Mutating a minibinder against holo-[acyl-carrier-protein] synthase

A phenylalanine set between a glycine and an arginine, just where a loop turns into helix, was the landmark of this site, a surface of hydrophobic side chains mixed with many basic ones. The target was holo-[acyl-carrier-protein] synthase from Gammaproteobacteria, and the binder was a miniprotein of 77 residues. All structures and binding outcomes here were computed, and none was measured in an experiment.

Target sequence: MAVIIGIGVDIVDVNRIARLLDRFGYRFLRKILVEREFKAELSERRLAAYLAKQFAAKEAVSKALGTGVRAGVGFRSIKVLRDPYGKPYVELSGQAAEQAEMLGARFIHISLSDERDFAIAYATASSMI

Starting binder: PLLEVKLYSVDGEVIIARVVPKENGELKVEMDFEDGDEMEFDDPDEVMEFLRIVVNSKDKKKAEKFIKKLKKLVGEN

Predicted starting complex, target first:
Amino acid sequence: MAVIIGIGVDIVDVNRIARLLDRFGYRFLRKILVEREFKAELSERRLAAYLAKQFAAKEAVSKALGTGVRAGVGFRSIKVLRDPYGKPYVELSGQAAEQAEMLGARFIHISLSDERDFAIAYATASSMI
Amino acid sequence: PLLEVKLYSVDGEVIIARVVPKENGELKVEMDFEDGDEMEFDDPDEVMEFLRIVVNSKDKKKAEKFIKKLKKLVGEN
Repeated sequence: MAVIIGIGVDIVDVNRIARLLDRFGYRFLRKILVEREFKAELSERRLAAYLAKQFAAKEAVSKALGTGVRAGVGFRSIKVLRDPYGKPYVELSGQAAEQAEMLGARFIHISLSDERDFAIAYATASSMI
Repeated sequence: PLLEVKLYSVDGEVIIARVVPKENGELKVEMDFEDGDEMEFDDPDEVMEFLRIVVNSKDKKKAEKFIKKLKKLVGEN
């Protein structure tokens, strides 16, 4: 039986992300993502939607871990990746992994969606699958 | 600088944001990041949008105060 320790949801305005990407490009993107999360060959609009989903997912996961981002617990320690079939999953490292361990959160599950102007992410942190 | 604030990013790193005059007398915002990156902003609305994304939740009120003071200095209204 799964024990839910926390849940989080976040919604992000893709147009805000798009404006910042247009102005700052990689310099903005790398404030949020690590290299393993970069995607090549996306159009500007698809890249904005992707980054919005990544941001929403990281926010949702941080909320599910109970406190959002604390000093030392950063978005780059919350990796949102895709398996070969495109299914999103989460890897925690550093202080995010330490927070999850302290809470007994052994599993993070996420679901992502986007529609033209918005991206939404939902996350659970649980002690069991 | 006319204003300066220290903020923590969503990654827990330090951002120093400051309001400085340009040669033409207009104001800009410079941001220095812990990794050595430096960014400049001419538009207070862009500063607000950027900080709402990259500043961690505990410092968002501090960032909003900085934006409010910036807008007052540039006379927006």

In the starting model, the binder's V10 and D11, in a loop, lay against that phenylalanine, target F75, and its neighbours. The binder's first helix placed F50 and I53 among hydrophobic target residues, while its fourth strand ran past target F24, R27, R30 and K31. Each candidate was made from the best design so far, the baseline, and compared with it.

The interface after E13G was predicted to be about as stable as before. The binder's E13, on the second strand, had formed a salt bridge with target R76, and glycine made no lasting contact. The binder's D11 also lost its hydrogen bonds to the target backbone, while its first helix gained some packing. The bridge seemed dispensable, but the mutation was not kept.

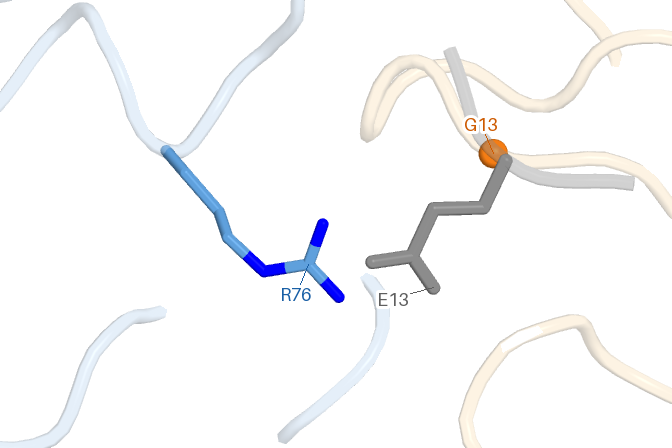
E13G beside target R76, with the old side chain in gray, the new residue in orange and the target in blue. Here and below, any dashes link polar atoms that lie close in one sampled model; some don't hold up in repeat predictions, and the text doesn't count them.

With K60M, the prediction was that binding stayed much the same. The binder's K60, in the second helix, had only grazed target E59, and methionine found no regular partner. A position this peripheral presumably had little to give or lose, and the baseline stood.

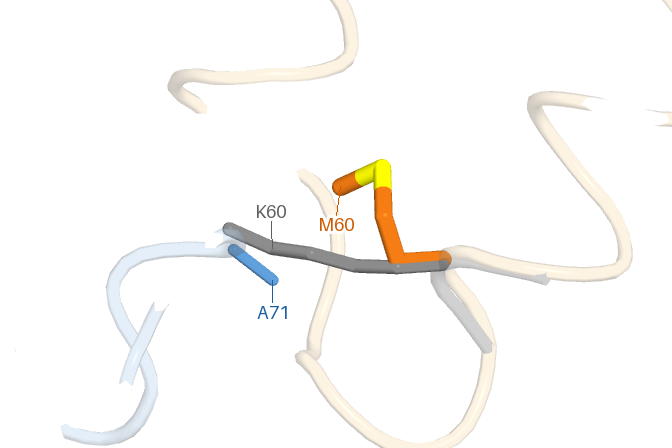
K60M near target A71, with the old binder laid onto the new pose.

Carrying D37A, the binder was expected to bind no differently from the baseline. Its D37, on the fourth strand, had formed salt bridges with target R27, R30 and K31, whereas alanine merely brushed K31. The binder's nearby D35 picked up a bridge to target K31, which may have covered the loss. Aspartate stayed.

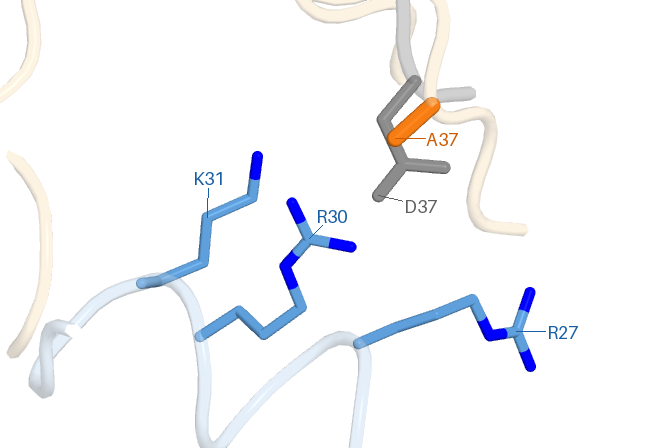
D37A with target R27, R30 and K31.

The candidate bearing I53F outperformed the baseline in predicted binding by a wide margin. From the first helix, isoleucine had rested against target R16, I17, F28, I32 and F55. Phenylalanine gave up I32, kept the others and reached V12 and L20. The larger, flat ring probably filled this hydrophobic pocket more completely. I53F was carried forward into the new baseline.

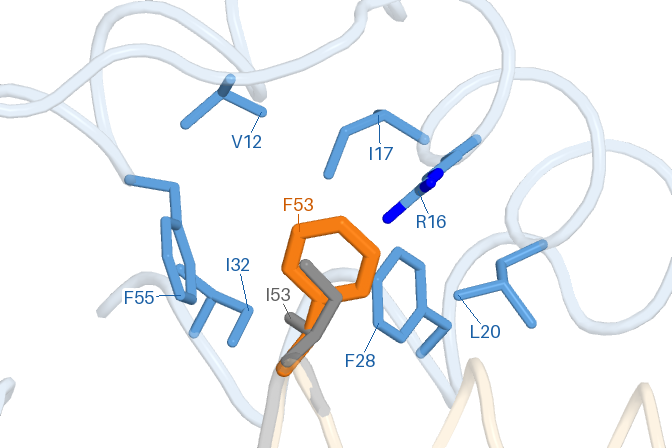
I53F among target V12, R16, I17, L20, F28, I32 and F55.

For E38S, predicted binding held. The binder's E38, on the fourth strand, was hydrogen-bonded to target R27 through its backbone, and serine did the same. A main-chain bond can survive a change of side chain, which likely explained the tolerance. The baseline was unchanged.

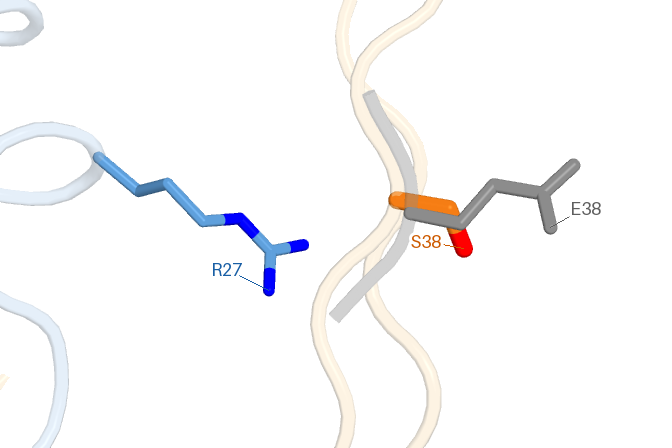
E38S beside target R27.

Introducing F50K brought a steep decline in predicted binding. The binder's F50, in the first helix, had nestled against target L20, F24 and F28. With lysine the binder could not be placed reliably on the target, so there were no new contacts to read. Presumably a charged, flexible chain was a poor substitute for a ring on so nonpolar a patch. F50 was retained.

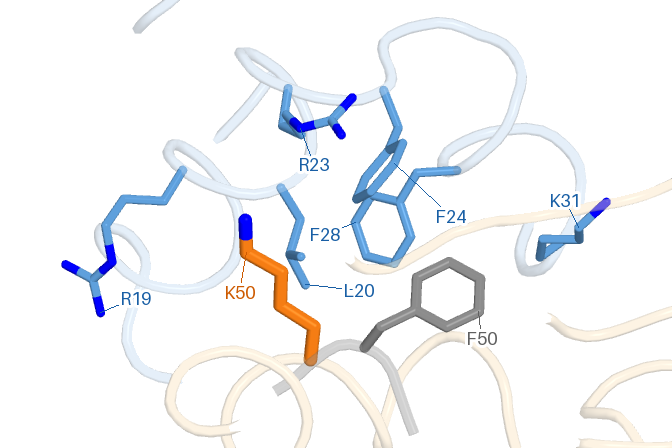
F50K laid onto the earlier design's pose, with target R19, L20, R23, F24, F28 and K31.

After R52K, the modelled interface was about as stable as the baseline's. The binder's R52, in the first helix, sat close to target R16, one positive charge beside another. Lysine preserved that arrangement, so any repulsion probably remained, and the mutation was set aside.

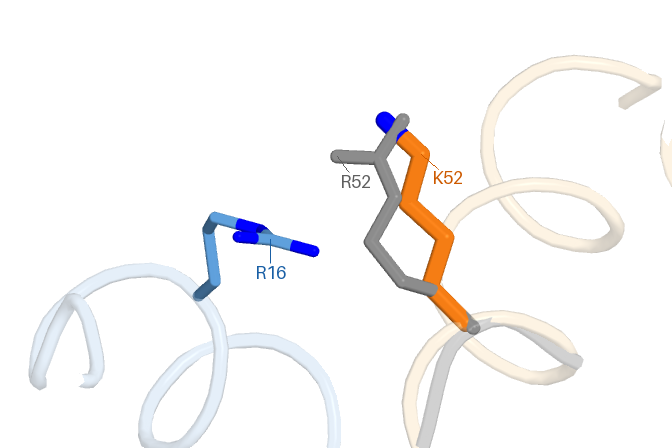
R52K beside target R16.

F53V was predicted to weaken binding greatly. Valine still touched target R16, I17, L20, F28 and F55 but fell short of V12. Elsewhere, the binder's V10 lost its backbone hydrogen bond with target F75, and its V54 came away from target K31. Hydrophobic character alone did not appear sufficient in this pocket without the volume to fill it. The baseline kept F53.

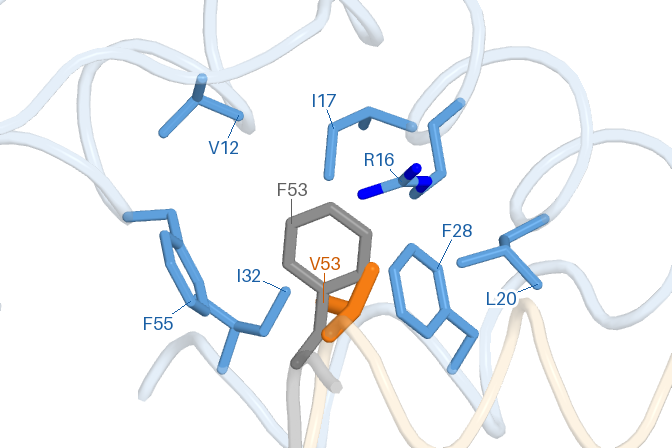
F53V among target V12, R16, I17, L20, F28, I32 and F55.

Carrying F53E, the candidate was expected to be a far weaker binder than the baseline. Glutamate formed a salt bridge with target R16 and still lay against F28 and F55, but it abandoned V12, I17 and L20. The backbone bond from binder V10 to target F75 also disappeared. The ion pair apparently could not repay the lost packing and the cost of putting a carboxylate among nonpolar residues, and the mutation was dropped.

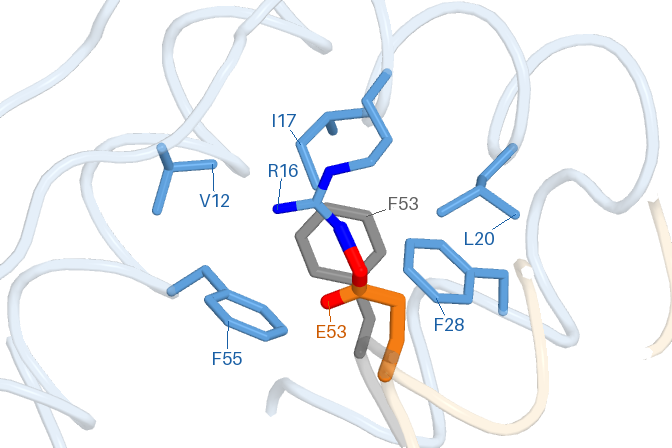
F53E among target V12, R16, I17, L20, F28 and F55.

The binder bearing V10P outperformed the baseline in computed binding. Valine, in the binder's loop, had leaned on target F75 and shared a backbone hydrogen bond with it. Proline kept the packing, added target V69, and made its backbone bond with target A71 instead. Its ring may have stiffened the loop in a useful shape while offering a compact nonpolar surface. V10P joined I53F in the baseline.

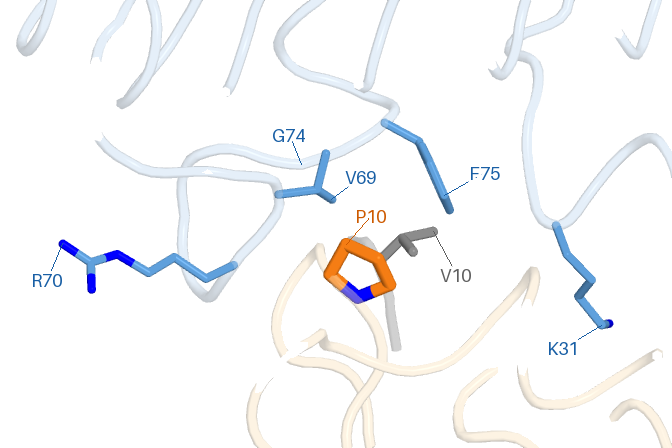
V10P with target K31, V69, R70, G74 and F75.

As for S57G, binding was predicted to hold. The binder's S57, at the start of the second helix, had only a glancing contact with target V69, and so did glycine. The hydroxyl seemed to contribute little to the interface, and the baseline stayed as it was.

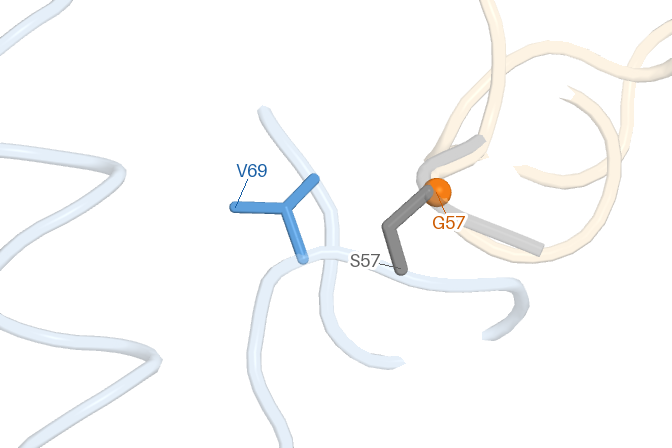
S57G near target V69.

Introducing P10F gave a decline in predicted binding. Phenylalanine kept the contacts with target V69 and F75 and even reached F55, but the backbone hydrogen bond with target A71 was gone. Since proline did better than both valine and phenylalanine, I would infer that loop shape mattered more here than added hydrophobic surface. Proline remained.

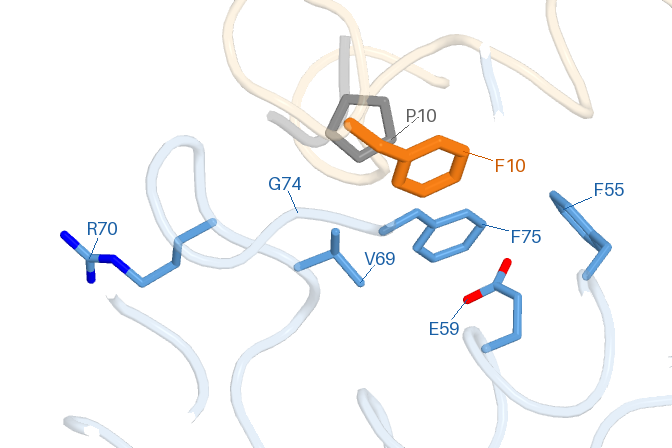
P10F with target F55, E59, V69, R70, G74 and F75.

The interface after D11G was predicted to be much less stable. The binder's D11 had fitted against target G74, F75 and R76 and hydrogen-bonded to the backbone of F75 and R76, whereas glycine only skimmed G74. A carboxylate is well suited to the backbone amides at the start of a helical turn. Removing it probably cost the loop its anchor, and glycine may have loosened the loop too. The candidate was discarded.

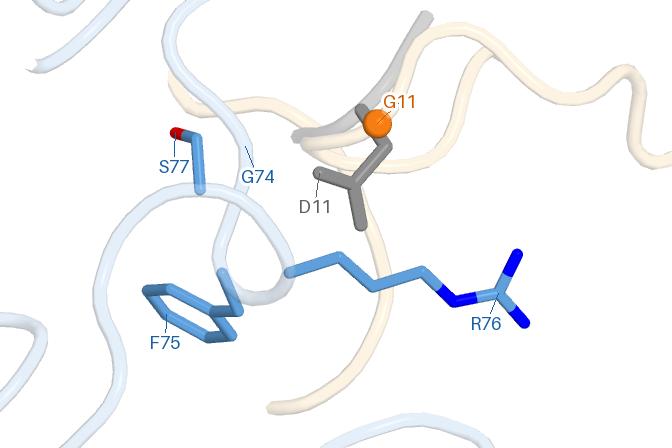
D11G with target G74, F75, R76 and S77.

R52K, tried again now that the baseline included P10, was predicted to leave binding essentially unchanged. Lysine once more held a positive charge near target R16. The binder's E49 lost its salt bridge to target R19 in this model, without evident cost. The mutation was not adopted.

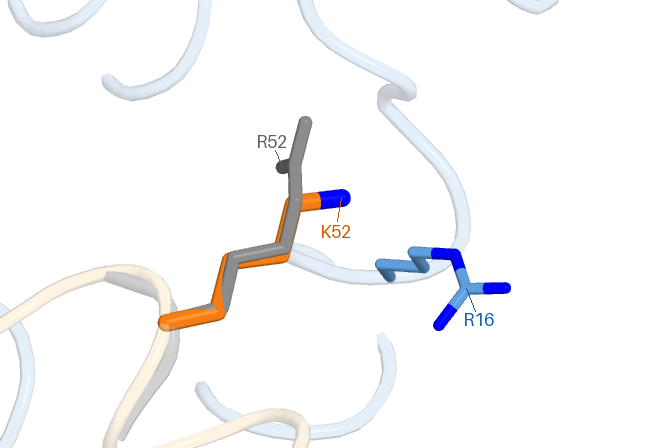
R52K with target R16.

With E49K, the candidate was expected to bind far more weakly than the baseline. The binder's E49, in the first helix, had lain along target R16 and paired with target R19. Lysine instead put a like charge beside R19. The preceding candidate had lost that bridge harmlessly, so the damage more likely came from adding positive charge among the arginines, perhaps along with the lost R16 contact. Glutamate stayed.

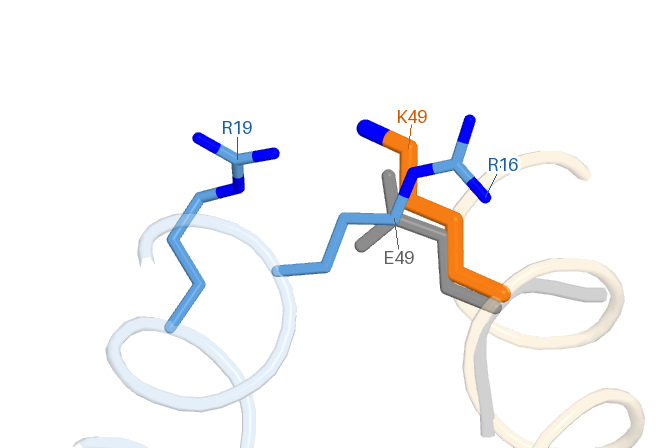
E49K beside target R16 and R19.

The binder bearing R52D surpassed the baseline in predicted binding. Where arginine had faced target R16 with a like charge, aspartate formed a salt bridge. Contacts also shifted around the fourth strand, where binder D37 traded its bridge to target R27 for packing, and binder D35 paired with target K31. Given that lysine at position 52 had changed little, reversing the charge was the likely source of the gain. R52D entered the baseline alongside V10P and I53F.

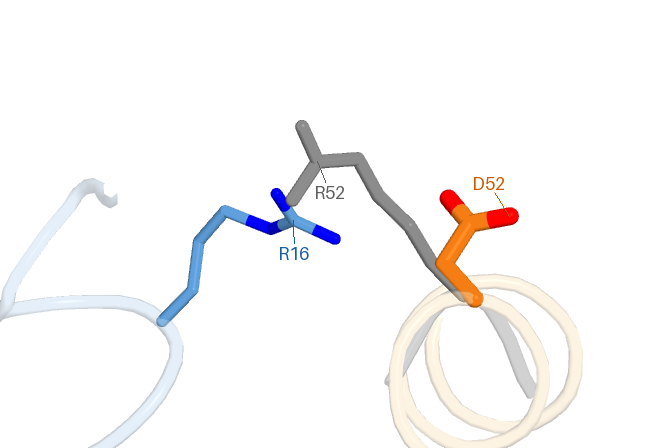
R52D beside target R16.

In the case of D37L, predicted binding worsened. Leucine still rested on target R27 but could not keep aspartate's salt bridges to R30 and K31, and binder V54 lost touch with target K31. Alanine had been tolerated here on an earlier baseline, so the missing bridges were not a full explanation. A bulkier nonpolar group may have sat badly among these charges, or the position may have mattered more in this background. D37 was kept.

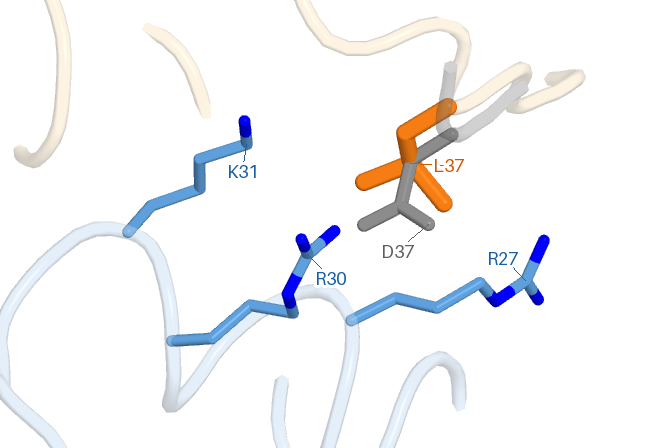
D37L with target R27, R30 and K31.

Introducing E38S into this baseline produced no real shift in predicted binding. Serine again kept the backbone hydrogen bond to target R27. The binder's D37 regained its bridge to R27 while its D35 lost the one to target K31, suggesting that these surface pairs could rearrange at little cost. The baseline stood.

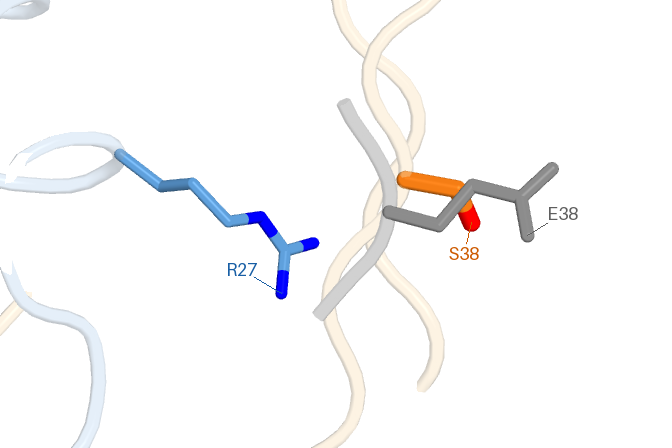
E38S with target R27.

After D11S, the interface was computed to be far less stable. Serine preserved the hydrogen bonds to the backbone of target F75 and R76, but lost aspartate's close fit against G74, F75 and R76. The binder's D37 and M39 also stopped packing against target R27. Taken with the glycine result, this suggested that hydrogen bonding alone was not enough, and that aspartate's shape, its charge or both were needed. The mutation was rejected.

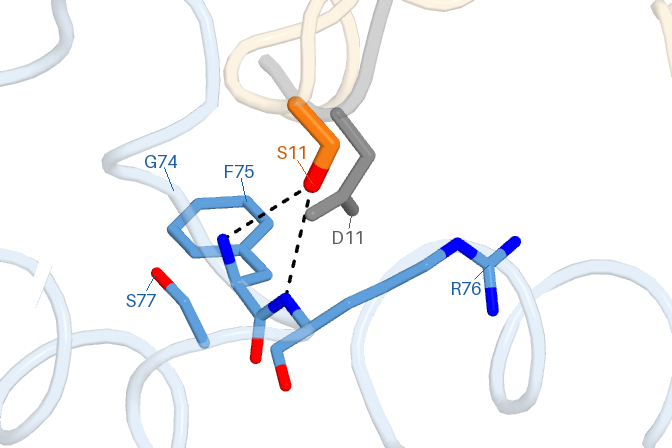
D11S with target G74, F75, R76 and S77.

The best design overall was V10P/R52D/I53F, which had a confidently modelled interface and was predicted to bind far better than the starting binder.

Final sequence: PLLEVKLYSPDGEVIIARVVPKENGELKVEMDFEDGDEMEFDDPDEVMEFLDFVVNSKDKKKAEKFIKKLKKLVGEN

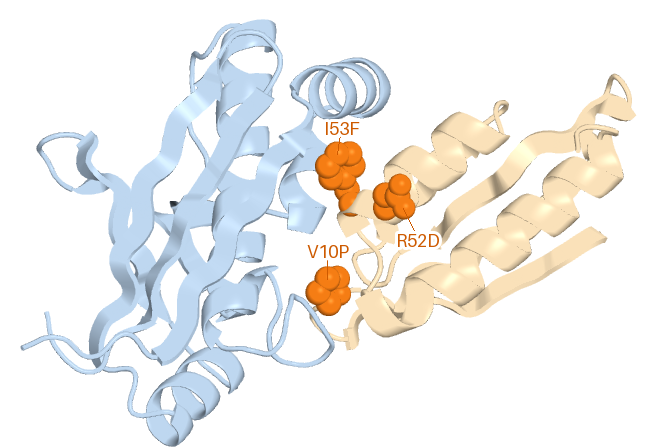
The whole final complex, with the target in pale blue, the binder in pale orange and the side chains of V10P/R52D/I53F as orange spheres.

Against this target, the predictions favored an aromatic core on the binder's first helix, with F50 against target L20, F24 and F28, and F53 in the pocket lined by target V12, R16, I17, L20, F28 and F55. Beside that core they favored acids, with binder E49 and D52 facing target R16 and R19. In the binder's loop they favored proline at 10, against target V69 and F75, and aspartate at 11, against target G74 to R76. The proline's backbone bond to target A71 was absent from the final model, so its packing and rigidity seemed the safer lesson.

The changes to avoid, by these predictions, were a charge in the aromatic core, a smaller side chain at binder position 53, a positive charge at 49 or 52, a bulky ring at 10, a trimmed side chain at 11, and leucine at 37. Binder positions 13, 38, 57 and 60 tolerated the mutations tried and gained nothing from them. Overall, the predictions favored a binder that filled the hydrophobic pocket, fitted its loop closely around target F75, and met the arginines beside the pocket with negative charge.